Substitutions in an antibody Fv against a carrier domain-containing protein

The target was a carrier domain-containing protein from Budviciaceae.

Target sequence: MDYLQQSKTILSGCLSVPVDRIEADSTLEGLKPGLDSVTFASIMMEVERRVKKEVPAAEWLDLETAADLARILERHGRE

Starting Fv, with heavy and light chains each numbered sequentially: VH: EVQLQESGPSLVKPSQTLSLTCSVTGDSDSDDYLSWIRKFPGNKLEYMGYIESDGSTAYHPSLKSRISITRDTSKNQHYLQLSSVTTEDTATYYCANKAQHYWGEGTLVTVSA VL: DIVLTQSPATLSVTPGDSVSLSCRASQSIKFFLHWYQQKSHESPRLLIKYANFLMSGIPSRFSGSGSGTDFTLSINSVETEDFGMYFCQQSNEEHRTFGGGTKLEIK

Modelled complex:
């Protein structure tokens, strides 16, 4: 499973940004300036739906980029 | 749809081990995240602990010496064991999965001499 | 332990009123706050995840707001089926905790 591609797919859907404009180092703030809490929650919910578990809160605190989201998916998605 | 059902004894004597089973049916994997939560008399809820897809567990610190959450993936069942119970463990016990999106009906367990 | 303090303990209203329920955390829990409803003789029902994400199937009259330590559940135009207990729960730490609850009852 390509976790970076999954990350881009989630961000594309949740932020309404074309997937081909998302790179590994794209920041969530850069993709969606003024990212609001509802949109951020939708990202967390979609990740948790895919990995079928709650992700520890501390991992969300360091989330800045598409690559960061891919690392969360990889850490929890091996079931 | 996912359906969860708690089962086990409704009456347990002090110092015994409380053992409950959560049976999961419907659109759920046998290794889905599953939590145990209880509601005390007086409408107080306590998050007891959970088991993750990789089998790792996390427990309420006050229960850590007495609690065990396990599972049998071949039966799609999860188990709660709480040892050395007292009357303060009298509660309705719930299992919940998929980040508490689905809950069982709950089962009242009374601890009484 | 992160202590969640819900207020008021009881809120008496007439159907059609709009209400707000408070949950305050003893330390910052960021957005890691969730809301549940529990009616008499029913299991808890998850209403809102992560402070403000309304779960599928929950009426749009429910909404959540807040971050850090102060959180609010709002019900716009209370309906008779809304009476019951409301609990907040935090997942900021591995050790999850619930608030003491708010009872929403008919006036």
């Amino acid at each position: 499973m390509d976790y970076l591609q999954q990350s881009k797919t989630i961000l594309s859907g949740c932020l309404s940004v074309p997937v081909d404009r998302i790179e590994a180092d794209s920041t969530l703030e850069g993709l969606k300036p003024g990212l609001d809490s509802v949109t951020f929650a939708s990202i967390m919910m979609e990740v948790e739906r895919r990995v079928k578990k709650e992700v520890p809160a501390a991992e969300w605190l360091d989330l800045e980029t598409a690559a960061d989201l891919a690392r969360i998916l990889e850490r929890h998605g091996r079931e | 749809e996912v359906q969860l059902q708690e089962s086990g004894p409704s009456l347990v004597k002090p110092s015994q081990t409380l053992s409950l089973t959560c049976s999961v049916t419907g659109d759920s994997d046998s290794d889905d995240y599953l939590s145990w939560i209880r509601k005390f008399p007086g409408n107080k809820l306590e998050y007891m602990g959970y088991i993750e897809s990789d089998g790792s567990t996390a427990y309420h610190p006050s229960l850590k010496s007495r609690i065990s959450i396990t599972r049998d993936t071949s039966k799609n069942q999860h188990y709660l064991q709480l040892s050395s119970v007292t009357t303060e463990d009298t509660a309705t016990y719930y299992c919940a999965n998929k980040a508490q999106h689905y809950w069982g009906e709950g089962t009242l367990v009374t601890v009484s001499a | 332990d992160i202590v969640l303090t819900q207020s008021p303990a009881t809120l008496s209203v007439t159907p059609g009123d709009s209400v707000s329920l408070s949950c305050r955390a003893s330390q910052s829990i960021k957005f890691f706050l969730h809301w549940y409803q529990q009616k008499s003789h029913e299991s808890p029902r998850l209403l809102i995840k992560y402070a403000n994400f309304l779960m599928s199937g929950i009426p749009s009259r429910f909404s959540g707001s807040g971050s850090g330590t102060d959180f609010t559940l709002s019900i716009n135009s209370v309906e008779t089926e809304d009476f019951g207990m409301y609990f907040c729960q935090q997942s900021n730490e591995e050790h999850r905790t619930f608030g003491g609850g708010t009872k929403l009852e008919i006036k």

All structures and outcomes described here were computed, and none was measured by experiment.

Trial 1. Heavy K98R changed a CDR-H3 lysine that had no steady contact with the target. With this substitution, the Fv was predicted to bind better, and the variant became the current lead. The arginine lay against target K52, although this brought like charges together, so the contacts did not readily explain the gain.

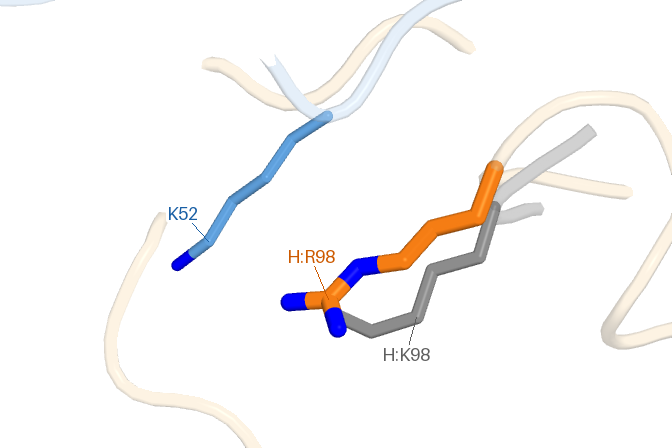
Heavy K98R beside target K52, with the old side chain gray, the new one orange and target residues blue, as in every close-up. Throughout, dashed lines are the polar contacts of just the one model drawn; the text follows the consensus of the predictions, so the two can differ.

Trial 2. Heavy D32S/Y33K was combined with light F32L. Heavy D32 had grazed target K52, heavy Y33 had rested on target K53, and light F32 on target A57 and W60. The variant showed far poorer predicted binding and was dropped. It could not be placed confidently on the target. Losing either aromatic ring may have contributed, but the effects were inseparable.

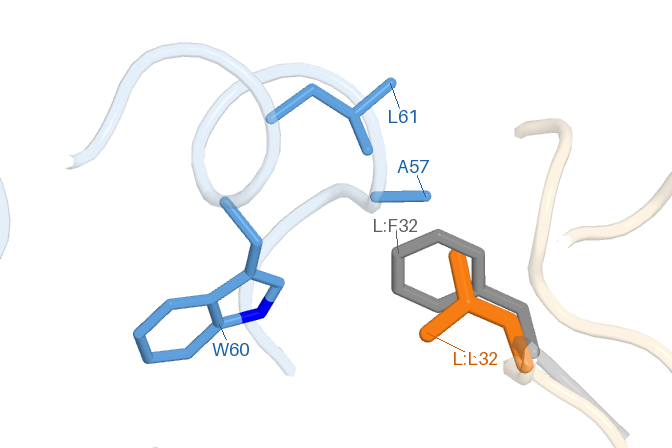
Light F32L near target A57, W60 and L61, with the variant laid onto the earlier design's pose.

Trial 3. Light F32Y added a hydroxyl to the CDR-L1 ring that met target A57 and W60. It made predicted binding far weaker, and the current lead stood. No reliable pose emerged. Since this was the only change, the nonpolar site probably had little room for a hydroxyl or no partner for it.

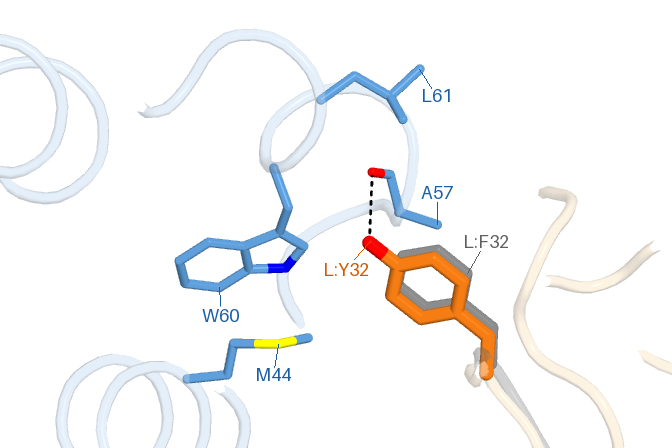
Light F32Y with target M44, A57, W60 and L61.

Trial 4. Heavy Y33D was combined with light F53Y/H95N. Heavy Y33 had leaned on target K53, light F53 had covered target A41, S42 and M45, and light H95 had no lasting contact. With these substitutions, the Fv was expected to bind better, and it became the current lead. Light Y53 kept the same neighbours, while heavy D33 and light N95 made no steady contact. Light K49 gained a salt bridge to target E48, heavy E52 lost one to target K53, and heavy R98 left target K52. Improved charge pairing may have helped, but no single substitution could be credited.

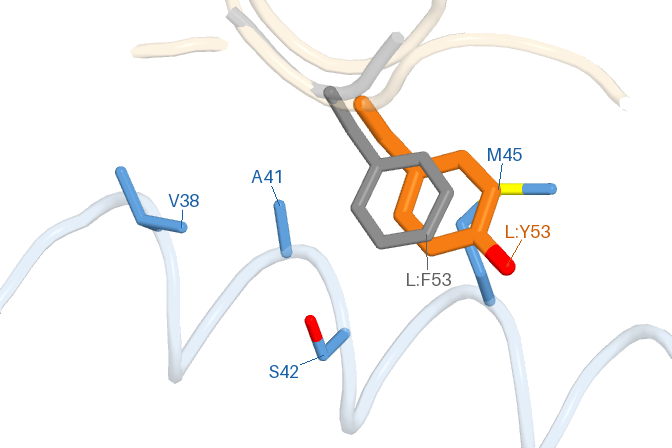
Light F53Y with target V38, A41, S42 and M45.

Trial 5. Heavy A99S was combined with light S91T/R96D. Heavy A99 had brushed target E54, light S91 had brushed target E54 and A57, and light R96 had formed a salt bridge with target E54. The variant showed far poorer predicted binding and was discarded. Heavy S99 met target K52 and K53, and light T91 hydrogen-bonded to target E54, but light D96 put a negative charge beside that glutamate. Repulsion in place of attraction probably outweighed these and other added contacts.

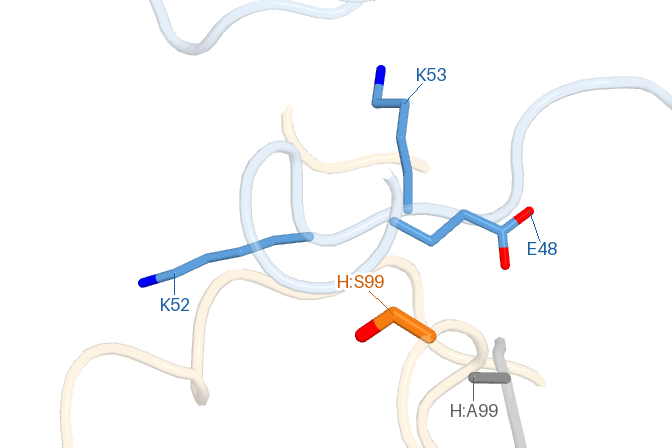
Heavy A99S near target E48, K52 and K53, with the old binder laid onto the new pose.

Trial 6. Heavy D31F/D32V replaced CDR-H1 aspartates that both skimmed target R78, with heavy D32 also near target K52. The pair made predicted binding weaker and was not kept. Neither new side chain held a contact, although heavy D33 now reached target K53. Hydrophobic groups were probably ill suited to this charged edge.

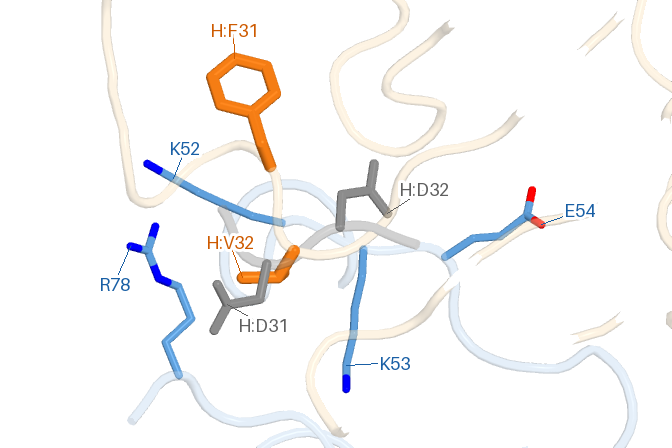
Heavy D31F/D32V with target K52, K53, E54 and R78.

Trial 7. Light K49I/Y50L changed a framework lysine and the adjoining CDR-L2 tyrosine. Light K49 had lain along target M45 and formed salt bridges with target E48 and E54. Light Y50 had covered target M44, M45 and E48, hydrogen-bonding to the last. With this pair, the Fv was predicted to bind far worse, and the current lead remained. The variant's position was uncertain. Aliphatic side chains could supply neither the salt bridges nor the hydrogen bond, a likely cause.

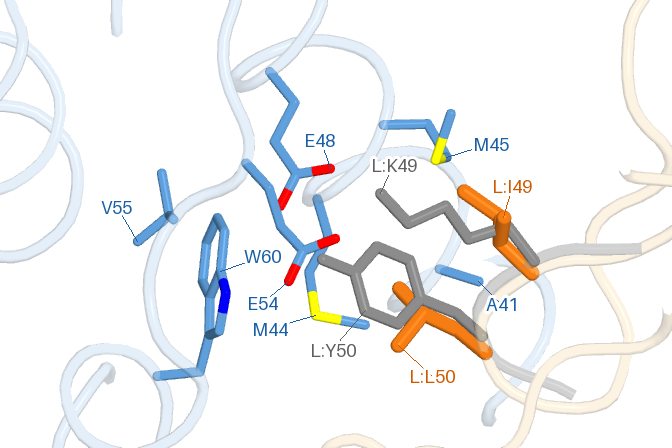
Light K49I/Y50L near target M44, M45, E48 and E54, with the variant laid onto the earlier design's pose.

Trial 8. In light N52T/N92L, the first asparagine had hydrogen-bonded to target S37 and touched V38, while the second had grazed target A57. The variant showed better predicted binding and became the current lead. Light T52 kept only the V38 contact, and light L92 lightly met target A57 and L61. Light F32 also reached target L61, and light Y50 reached target A41. Fuller nonpolar packing plausibly repaid the lost hydrogen bond, though neither substitution was tested alone.

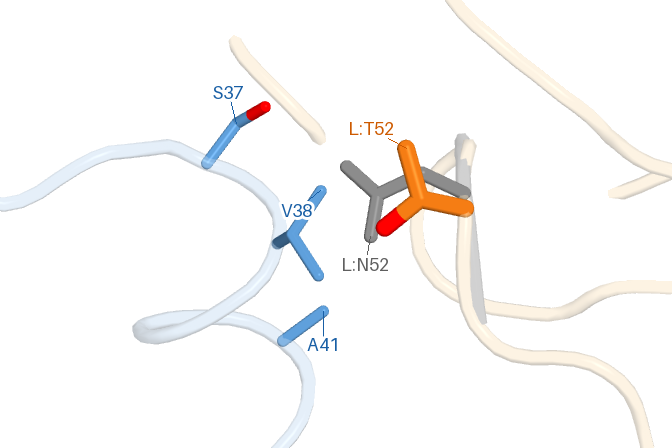
Light N52T with target S37, V38 and A41.

Trial 9. Heavy S30G/D31N altered a serine at the fringe of target K52 and R78 and an aspartate that now rested on target K53. The pair made no appreciable difference to predicted binding and was not retained. The glycine lost contact and the asparagine only skimmed target K53, suggesting that the original contacts had contributed little.

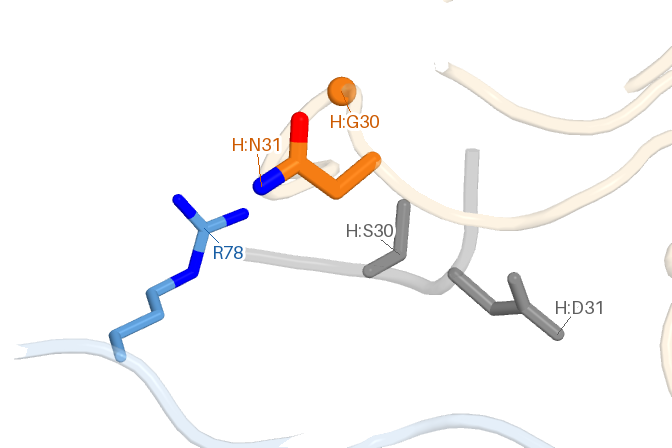
Heavy S30G/D31N near target R78, with the old binder laid onto the new pose.

Trial 10. Light K30N shortened a side chain that had lain against target L61. With this substitution, the Fv was expected to bind about equally well, and the lysine stayed. The asparagine only brushed target L61, so close packing from this position appeared dispensable.

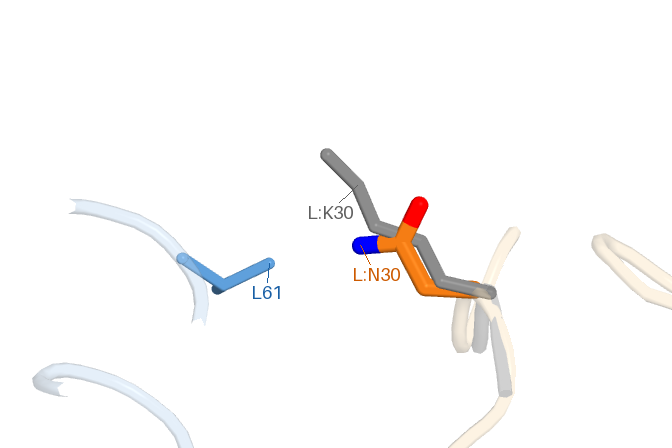
Light K30N beside target L61.

Trial 11. Heavy D33E was combined with light S91M/R96H. Heavy D33 had grazed target K53, light S91 had grazed target A57, and light R96 had paired with target E54. The variant showed far poorer predicted binding and was set aside. Heavy E33 and light M91 made only glancing contacts, light H96 made no steady one, and light Y50 lost target A41. The missing salt bridge was a likely cause, although light 91 had changed too, as in trial 5.

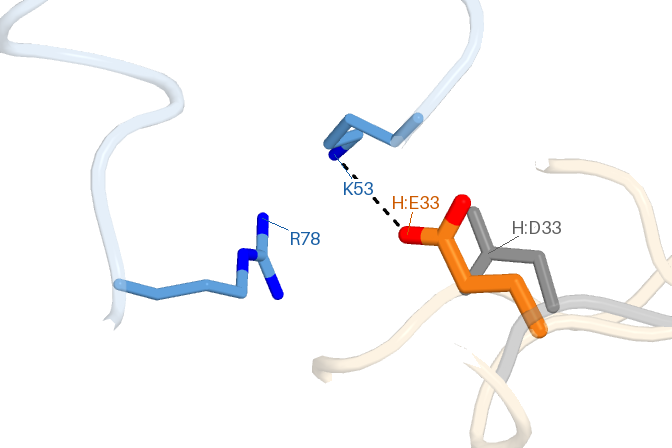
Heavy D33E with target K53 and R78.

Trial 12. Heavy D29E was combined with light K49P/Y50W. Heavy D29 had skimmed target K52 and R78. Light K49 had touched target M45 and paired with E48 and E54, while light Y50 had spanned target A41, M44, M45 and E48, hydrogen-bonding to E48. The substitutions made predicted binding weaker and were rejected. Heavy E29 stayed peripheral, the proline scarcely reached target M45, and the tryptophan kept the packing without the hydrogen bond. Light T52 also lost target V38. New salt bridges from heavy D31 to target R78 and heavy R98 to target E54 apparently did not compensate.

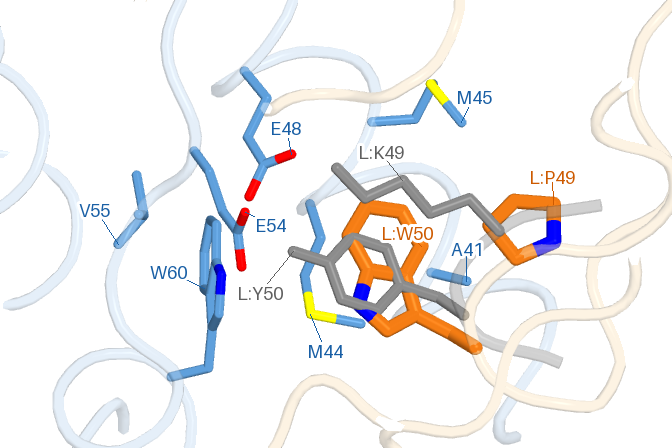
Light K49P/Y50W with target A41, M44, M45, E48, E54 and nearby residues.

Trial 13. Heavy D32H/D33E changed one aspartate with no steady contact and another that brushed target K53. With this pair, the Fv was predicted to bind about equally well, and the current lead was kept. The histidine found no partner, and the glutamate only grazed target K53 and E54. This suggested that the light-chain substitutions had caused the decline in trial 11.

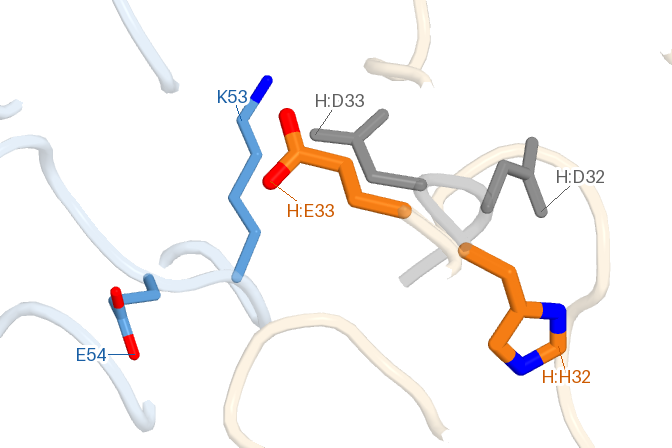
Heavy D32H/D33E with target K53 and E54.

Trial 14. Heavy D31N, now alone, removed the charge from a residue resting on target K53. The variant showed essentially unchanged predicted binding and was not adopted. The asparagine lightly touched target K53 and R78. Together with trial 6, this suggested that a small polar residue sufficed here, charged or not.

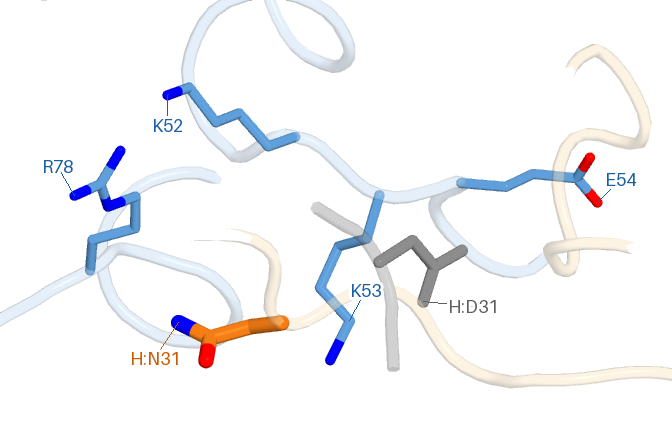
Heavy D31N with target K52, K53, E54 and R78.

Trial 15. Light F32I/T52I replaced the ring against target A57, W60 and L61 and the threonine against target V38. The pair made predicted binding far weaker and was dropped. Light I52 added a contact with target A41 while light Y50 lost its own, and light I32 retained only target A57. As with leucine in trial 2, an aliphatic residue probably could not fill the space that the flat ring had occupied.

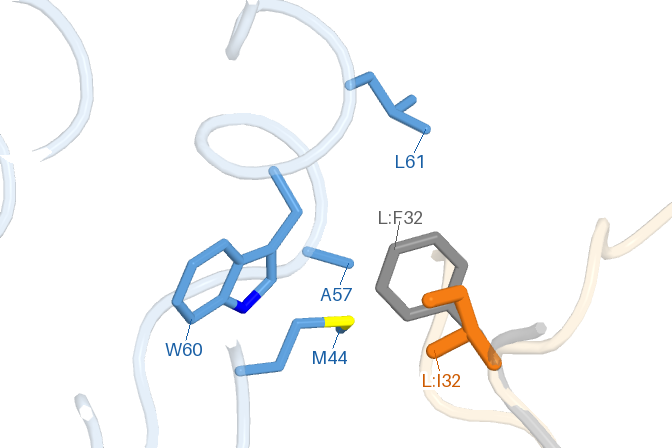
Light F32I with target M44, A57, W60 and L61.

Trial 16. Heavy Q100G was combined with light F31I. The glutamine had no steady contact in the current lead, and the phenylalanine had leaned on target F40. With these substitutions, the Fv was predicted to bind better, and it became the current lead. Light I31 settled against target A41 and M44, and light F32 also reached M44. Heavy G100 made no contact, but heavy R98 gained a salt bridge and a backbone hydrogen bond to target E54. These gains presumably outweighed the lost links from light K49 to target E48 and light Y53 to target A41, though either substitution could have been responsible.

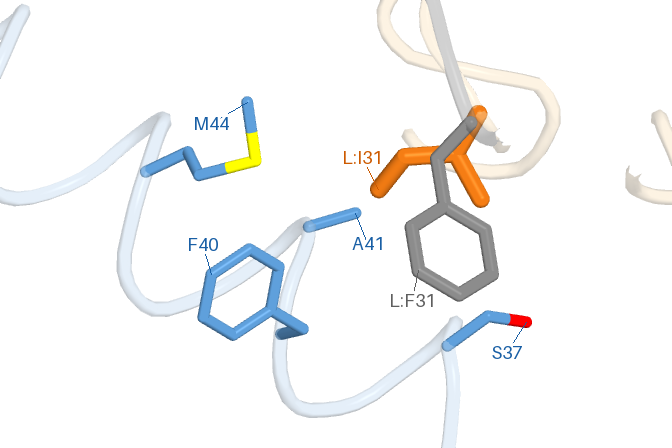
Light F31I with target S37, F40, A41 and M44.

Trial 17. Light T52K/L92E placed charges where threonine had met target V38 and leucine had skimmed target A57 and L61. The variant showed poorer predicted binding and was not kept. The lysine retained target V38 and hydrogen-bonded to S37, while the glutamate only grazed target A57. Light I31 and Y50 lost target A41, although light Y53 regained it. Charged groups probably suited these largely nonpolar surfaces less well.

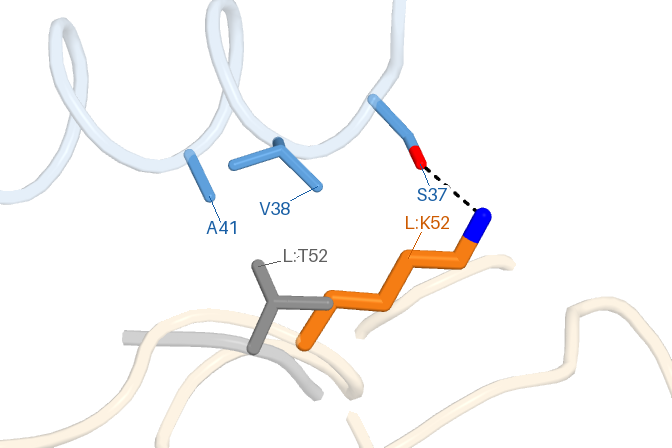
Light T52K with target S37, V38 and A41.

The best design was that of trial 16, carrying heavy Y33D/K98R/Q100G and light F31I/N52T/F53Y/N92L/H95N. It was predicted to bind far better than the starting Fv, with a confidently modelled interface.

Final sequence: VH: EVQLQESGPSLVKPSQTLSLTCSVTGDSDSDDDLSWIRKFPGNKLEYMGYIESDGSTAYHPSLKSRISITRDTSKNQHYLQLSSVTTEDTATYYCANRAGHYWGEGTLVTVSA VL: DIVLTQSPATLSVTPGDSVSLSCRASQSIKIFLHWYQQKSHESPRLLIKYATYLMSGIPSRFSGSGSGTDFTLSINSVETEDFGMYFCQQSLEENRTFGGGTKLEIK

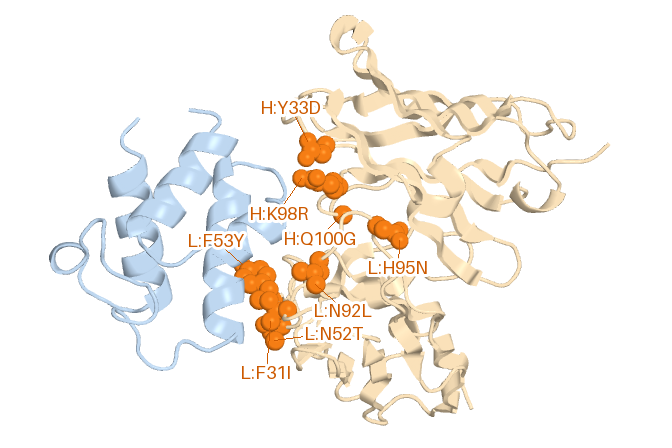
The final complex, with the target pale blue, the binder pale orange and side chains that differ from the start as orange spheres.

The predictions favored a light chain that covered the target's nonpolar helical surface. The clearest preference was phenylalanine at light 32, against target M44, A57, W60 and L61: tyrosine alone was very damaging, and variants with leucine or isoleucine also fared badly. Light Y50 combined aromatic packing over target A41, M44 and M45 with a hydrogen bond to target E48. Light I31, Y53 and M55 extended this cover, and uncharged light T52 and L92 were favored as a pair at its margins.

The predictions also favored positive charge around target E54, supplied by light K49, light R96 and heavy R98. Heavy 30 to 33 and light 30 accepted conservative or polar substitutions with little effect. The changes to avoid, mostly judged from combined substitutions, were losing the light 32 phenyl ring or adding a hydroxyl to it, replacing light K49/Y50, neutralizing or reversing the charge at light 96, placing charges at light 52 and 92, and putting hydrophobic residues at heavy 31 and 32.